Designing a minibinder against a phage head closure protein

How can a binder cover hydrophobic side chains while satisfying the charged groups beside them? This site on a phage head closure protein from Eubacteriales posed that problem. All structures and binding outcomes here were computed, and none came from an assay.

Target sequence: MRVSRLNHRVTIQRYAEYEDDHGISREGWVDLKTVWCSMNNLYGKEYWEAKQYSAENTIEFVIRYNACKDLSVNGYRLKQGNRLFNITSIDNVQYNNEMLKIKAIEVIA

Starting binder, 81 residues: SIRRKIRRTRRRIRRVRRQIRRLRRAIRTGSPGVMALVRRIDREQGAPGFNDPANLLDYLEDDLADLLETLADRLAELAAQ

The target presented Leu6 and Trp36 among the basic Arg9, Lys33, Arg64 and Lys69. The binder met them mainly with a loop and its acidic third helix. Below, mutated residues belong to the binder, and their contact partners to the target.

1. The first step was Asp66→His, in helix 3. The aspartate had formed salt bridges with Lys33 and Arg64 and rested against Asn66. With this mutation, predicted affinity fell, and the starting design stayed. No reliable pose emerged, but the bulkier ring may have fitted poorly.

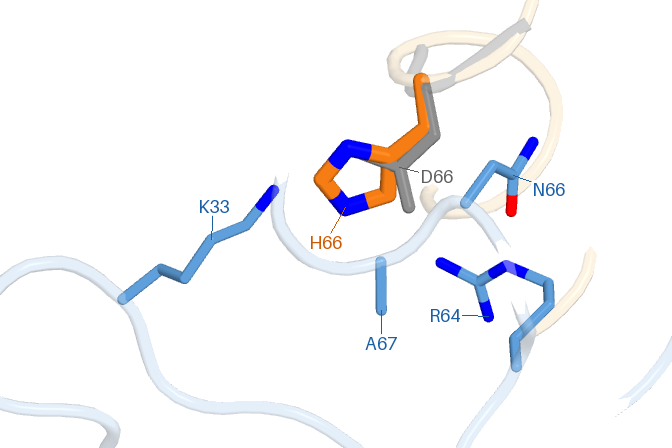
Asp66→His overlaid on the earlier pose, with the old side chain gray, the new one orange, and target Lys33, Arg64, Asn66 and Ala67 blue. Each close-up shows one of several predicted models, with close polar atoms joined by dashes; a bond that most other predictions lack is treated as absent in the text.

2. Asp62→Glu/Asp66→Gln/Asp73→Arg changed three helix 3 acids. Asp62 had hydrogen-bonded to Arg64 through its backbone, Asp66 had paired with Lys33 and Arg64, and Asp73 with Lys69. Relative to the starting design, the variant was predicted to bind worse and was dropped. Its placement was uncertain, though an arginine near target Lys69 could have been repelled.

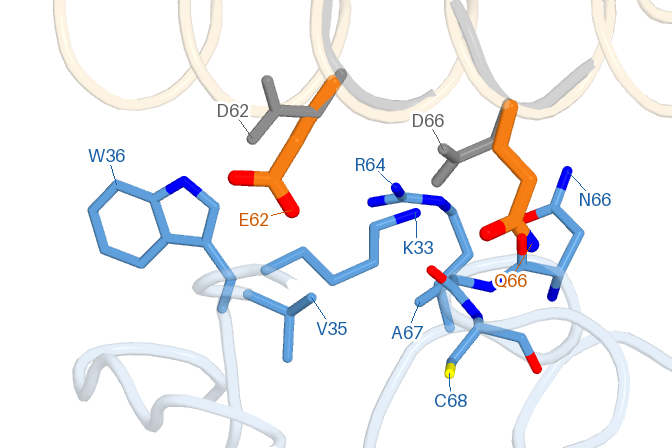
Asp66→Gln/Asp62→Glu overlaid on the earlier pose, near target Lys33, Trp36, Arg64 and Asn66.

3. Ala47→Arg/Asp62→Glu changed a loop alanine with no steady partner and the aspartate whose backbone bonded to Arg64. The prediction flagged the pair as probably tighter, making it the best design so far. Arg47's backbone bonded to Arg5, while Glu62 paired with Arg9, lay against Val35 and Trp36, and bonded to Trp36's backbone. The loop also gained contact with Asn7. Glutamate's longer reach plausibly helped, although neither mutation was tested alone.

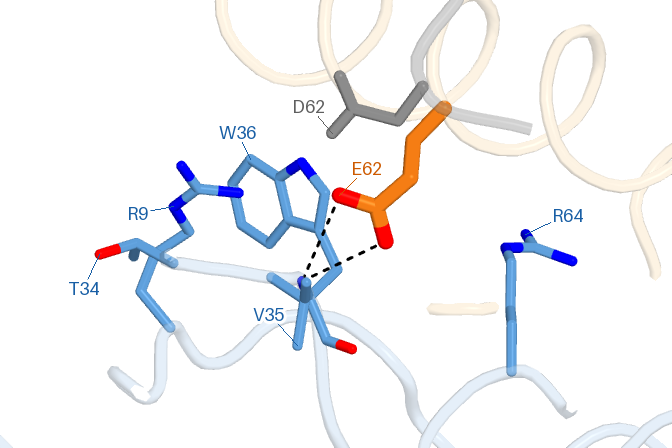
Asp62→Glu with target Arg9, Val35, Trp36 and Arg64.

4. Next came Gly46→Glu/Asn55→Asp/Asp66→Thr. Loop residue Gly46 had lacked steady contacts, Asn55 in helix 3 had touched Trp36, and Asp66 had touched Arg64 and hydrogen-bonded with Asn66. Computed affinity rose, and all three mutations were kept. Glu46 grazed Met1 and Arg5, Asp55 stayed on Trp36, and Thr66 nestled against Arg64, Asn66 and Ala67. Compact threonine may have suited that spot, or the new acids the basic surroundings.

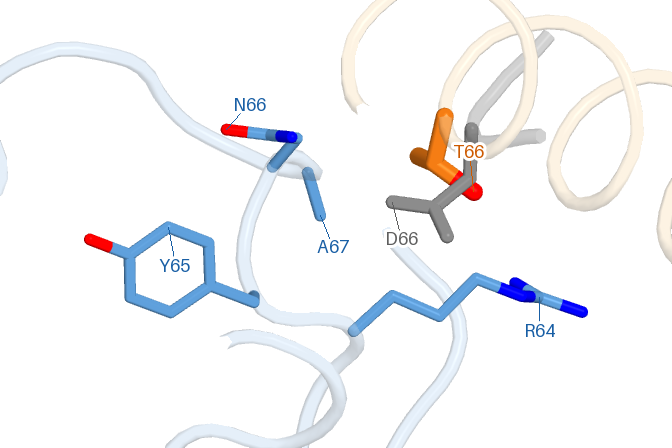
Asp66→Thr with target Arg64, Asn66 and Ala67.

5. Tyr59→Phe removed a hydroxyl from a helix 3 residue that had lain against Leu6, Trp36 and Arg64, its backbone bonded to Arg64. Relative to the best design so far, predicted binding was far worse, so tyrosine stayed. Phe59 kept Leu6 and Trp36 but lost Arg64, as did binder Glu62, while binder Arg12 approached that like charge. The network around Arg64 was apparently disturbed in this background.

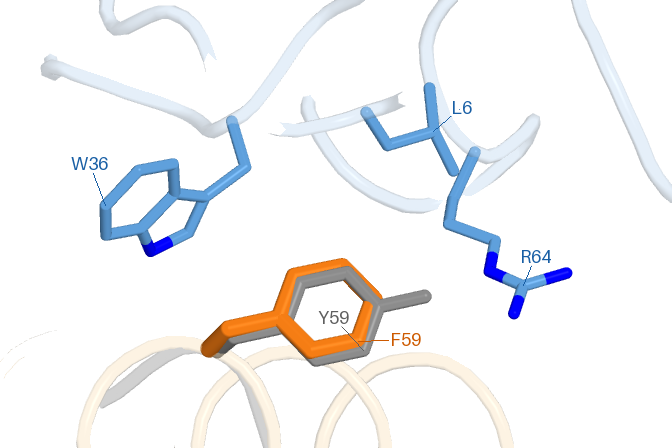
Tyr59→Phe with target Leu6, Trp36 and Arg64.

6. Arg12→Lys/Glu46→Asp/Glu62→Met followed. Arg12 in helix 1 had paired with Glu98, Glu46 had brushed Met1 and Arg5, and Glu62 had engaged Val35 and Trp36 while now pairing with Arg64. The variant was flagged as probably far looser in the prediction and set aside. No dependable pose resulted; losing the carboxylate at 62 was one plausible cause.

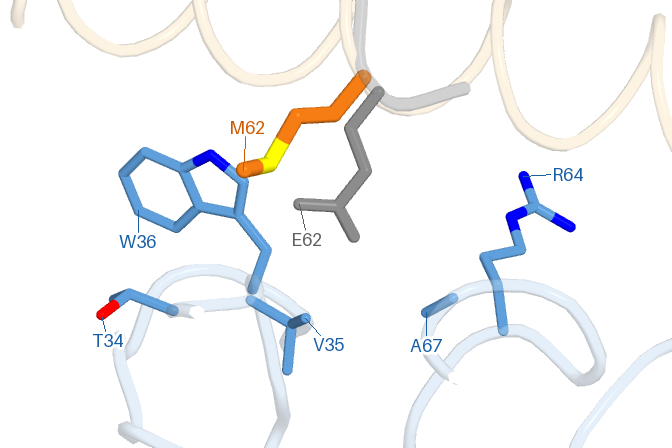
Glu62→Met with target Val35, Trp36 and Arg64.

7. Arg8→His/Arg47→Leu/Glu62→Asp/Arg74→His shortened the acid beside target Trp36 and Arg64 and removed three arginines. Arg8 in helix 1 had paired with Glu98, Arg47 had touched Asn7 and bonded to Leu6's backbone, and Arg74 in helix 3 had bonded to Asn96's backbone. With these mutations, predicted affinity fell sharply, and none was kept. Without a trustworthy pose, their effects could not be separated.

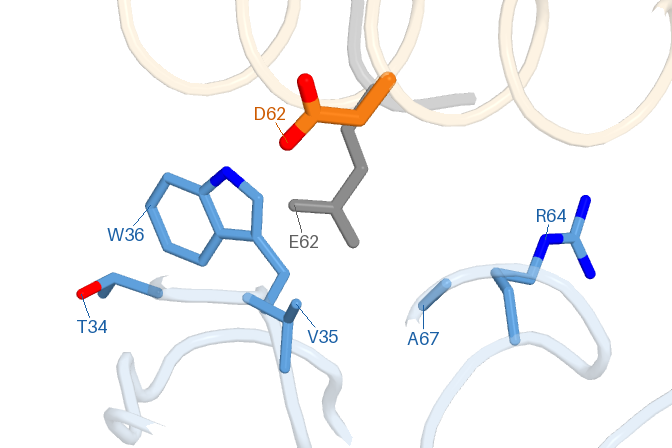
Glu62→Asp with target Val35, Trp36 and Arg64.

8. Asp63→Glu/Asp73→Tyr enlarged two helix 3 residues, the first salt-bridged to Arg64 and the second hydrogen-bonded to Asn66. Against the best design so far, the pair was expected to bind far worse and was discarded. The binder could not be placed reliably. Either position may have needed a short side chain.

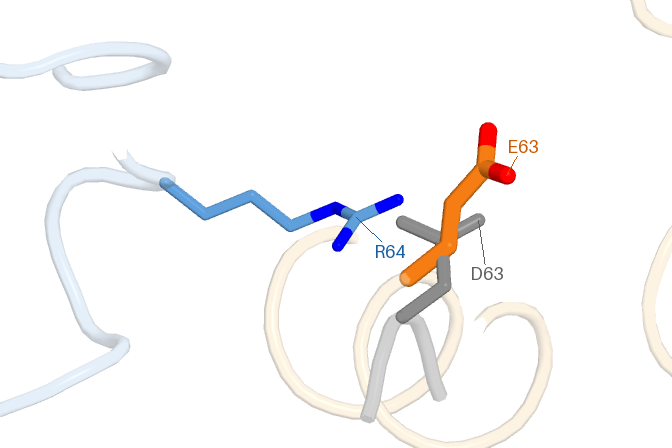
Asp63→Glu with target Arg64.

9. Arg8→Gln/Glu62→Asp changed a partner of target Glu98 and the glutamate spanning Val35, Trp36 and Arg64. The calculation marked it as probably much looser, and it was dropped. No clear pose emerged. Aspartate may have been too short for that span, although the loss of Arg8 could also have mattered.

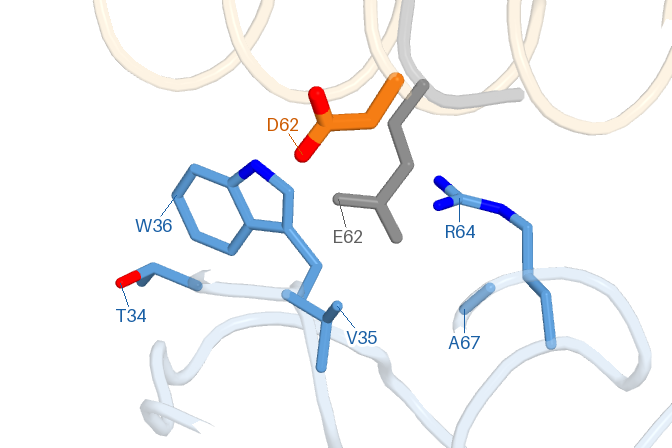
Glu62→Asp with target Thr34, Val35, Trp36 and Arg64.

10. Thr66→Glu replaced the threonine lying against Arg64, Asn66 and Ala67. Modelled affinity fell steeply, so threonine stayed. Glu66 gained a salt bridge with Arg64, but the pose shifted and binder Asp58 lost its bonds to Arg9 and Trp36. As with histidine, size probably counted against it: a new ion pair can cost better interactions elsewhere.

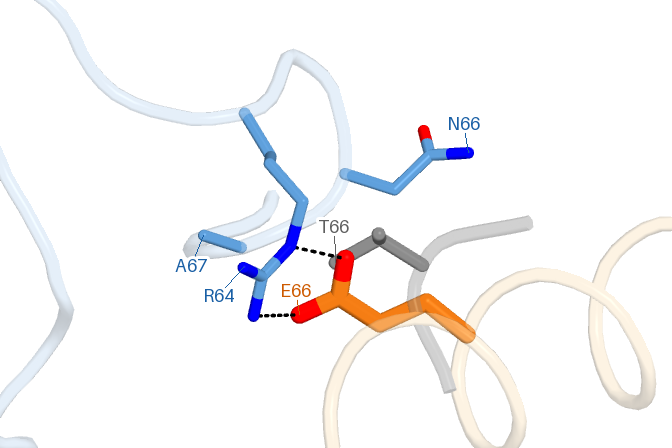
Thr66→Glu with target Arg64, Asn66 and Ala67.

11. Arg47→Leu/Asp55→Trp/Asp63→Trp put hydrophobic groups where Arg47 had met Leu6 and Asn7, Asp55 had touched Trp36, and Asp63 had paired with Arg64. Relative to the best design so far, predicted binding was far worse, and the set was rejected. The pose was unresolved; crowding and lost charge pairing were both possible causes.

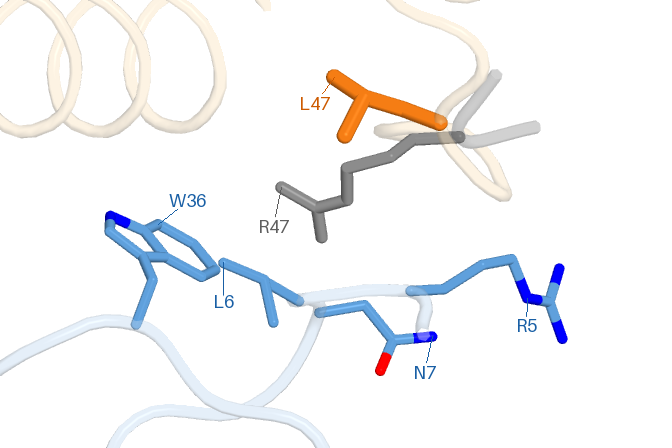
Arg47→Leu overlaid on the earlier pose, near target Arg5, Leu6 and Asn7.

12. Arg47→Val/Pro48→Glu/Asp58→Gln/Arg74→Gln altered the loop and helix 3. Arg47 had contacted Leu6 and Asn7, Pro48 had touched Arg5, Asp58 had bonded to Arg9 and Trp36, and Arg74 to Asn96's backbone. The prediction flagged this as probably far looser, and nothing was carried forward. With no reliable pose, the lost Asp58 salt bridge was only one suspect.

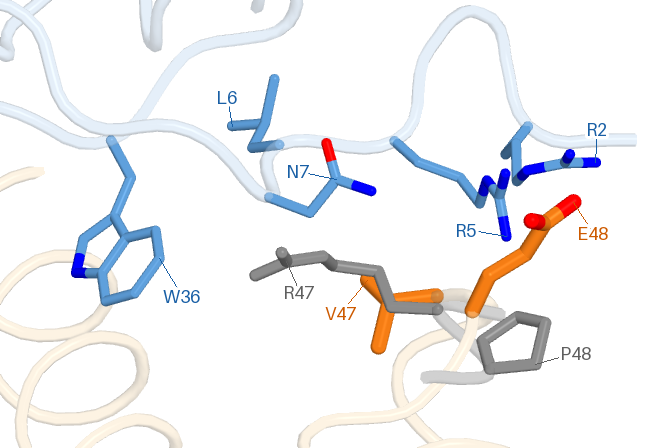
Pro48→Glu/Arg47→Val overlaid on the earlier pose, near target Arg5, Leu6 and Asn7.

13. Phe50→Leu replaced a loop ring that had rested on Trp36. With leucine, predicted affinity rose, giving a new best design so far. Leu50 touched both Asn7 and Trp36, and binder Arg47's backbone bonded to Arg5 as Pro48 eased away from it. The smaller, branched side chain probably let the loop settle better.

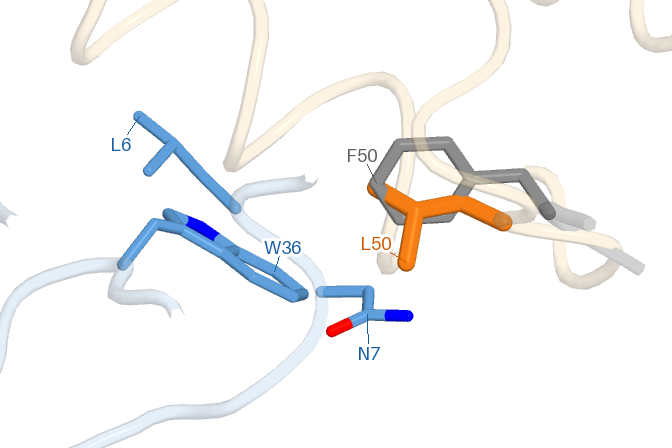
Phe50→Leu with target Leu6, Asn7 and Trp36.

14. Asp42→Asn/Pro48→Ala/Tyr59→Phe/Glu69→Ser came next. Asp42 in helix 2 had lacked steady contacts, Pro48 had grazed Arg5, Leu6 and Asn7, Tyr59 had covered Leu6, Trp36 and Arg64, and Glu69 in helix 3 had touched Asn66. Compared with the best design so far, the set was predicted to bind better and was kept. Asn42 still had no steady partner, Ala48 grazed Arg5, and Ser69 added a hydrogen bond to target Lys69. Binder Arg47 reached Val3 and Ser4. Unlike in step 5, Phe59 held on to Arg64, suggesting that its effect depended on the surrounding sequence.

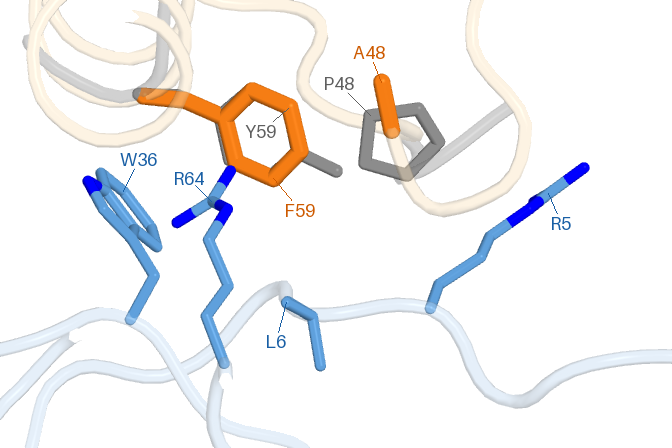
Tyr59→Phe/Pro48→Ala with target Arg5, Leu6, Trp36 and Arg64.

15. Gly49→Asp added an acid where the loop had skimmed Arg5. Computed binding was probably indistinguishable from that of the best design so far, and glycine stayed. Asp49 leaned on Arg5 and binder Arg74 paired with Glu98, but these added contacts brought no evident benefit.

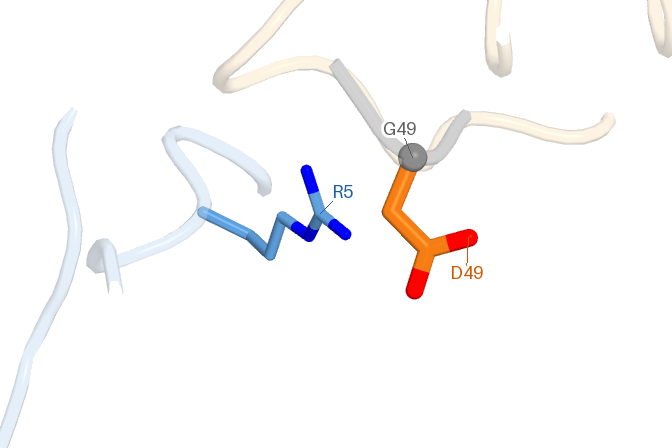
Gly49→Asp with target Arg5.

16. Ala72→Val changed a helix 3 residue with no steady target contact. Predicted affinity fell sharply, and alanine stayed. No dependable pose emerged, and the contacts did not explain the loss. Valine's β-branching may have disturbed the helix or its packing.

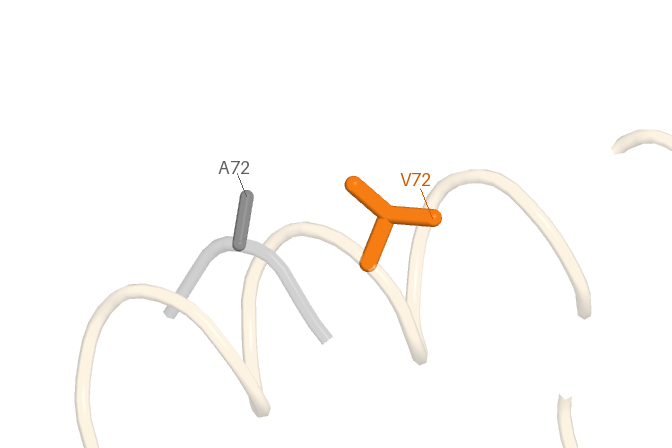
Ala72→Val overlaid on the earlier pose.

17. Arg47→Glu/Phe59→Tyr reversed a charge and restored a hydroxyl. Arg47 had lain against Val3, Leu6 and Met99 and bonded to the backbones of Ser4 and Leu6; Phe59 had covered Leu6, Trp36 and Arg64. Relative to the best design so far, the pair was predicted to bind worse and was dropped. Tyr59 kept the same partners, whereas Glu47 retained only the backbone bond to Leu6, making it the likelier, though unproven, cause.

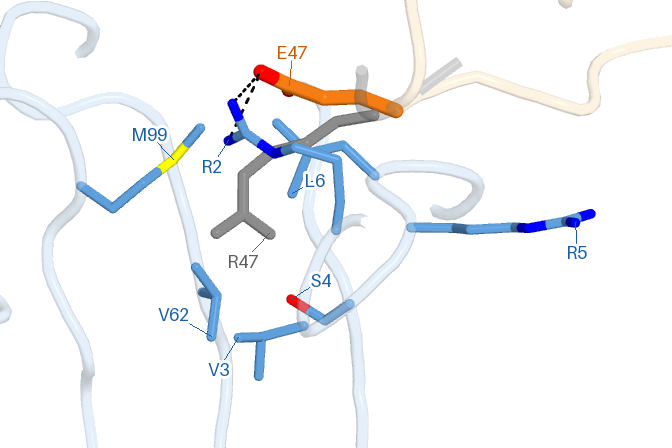
Arg47→Glu with target Val3, Ser4, Leu6 and Met99.

The best design overall came from step 14, included the mutations of steps 3, 4 and 13, and was predicted to bind far better than the start, with a confidently modelled interface.

Final sequence: SIRRKIRRTRRRIRRVRRQIRRLRRAIRTGSPGVMALVRRINREQERAGLNDPADLLDFLEEDLATLLSTLADRLAELAAQ

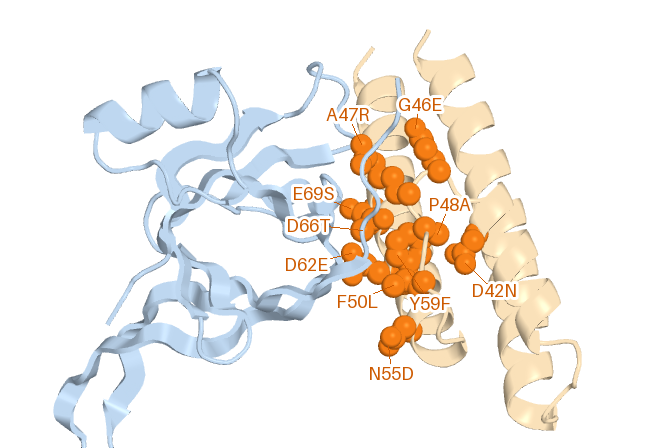
The final complex, with the target pale blue, the binder pale orange, and side chains that differ from the start as orange spheres.

The predictions favored a hydrophobic center bordered by acids. Binder Leu50 and Phe59 covered target Trp36, with the aromatic ring also reaching Leu6 and Arg64. Binder Asp55 and Asp58 paired with target Arg9, and Glu62 and Asp63 with Arg64, the longer glutamate also reaching Trp36's backbone. At the edges, binder Arg47 lay along the target's N-terminal loop, Arg12 paired with Glu98, and the small polar Thr66, Ser69, Thr70 and Asp73 gathered around target Asn66.

The predictions disfavored larger side chains at binder position 66 and valine at 72. Less certainly, because those mutations came in groups, they disfavored replacing Arg47, Asp58, Glu62 or Asp63. Either aromatic residue could serve at 59, but the favored designs preserved the contacts around target Arg64.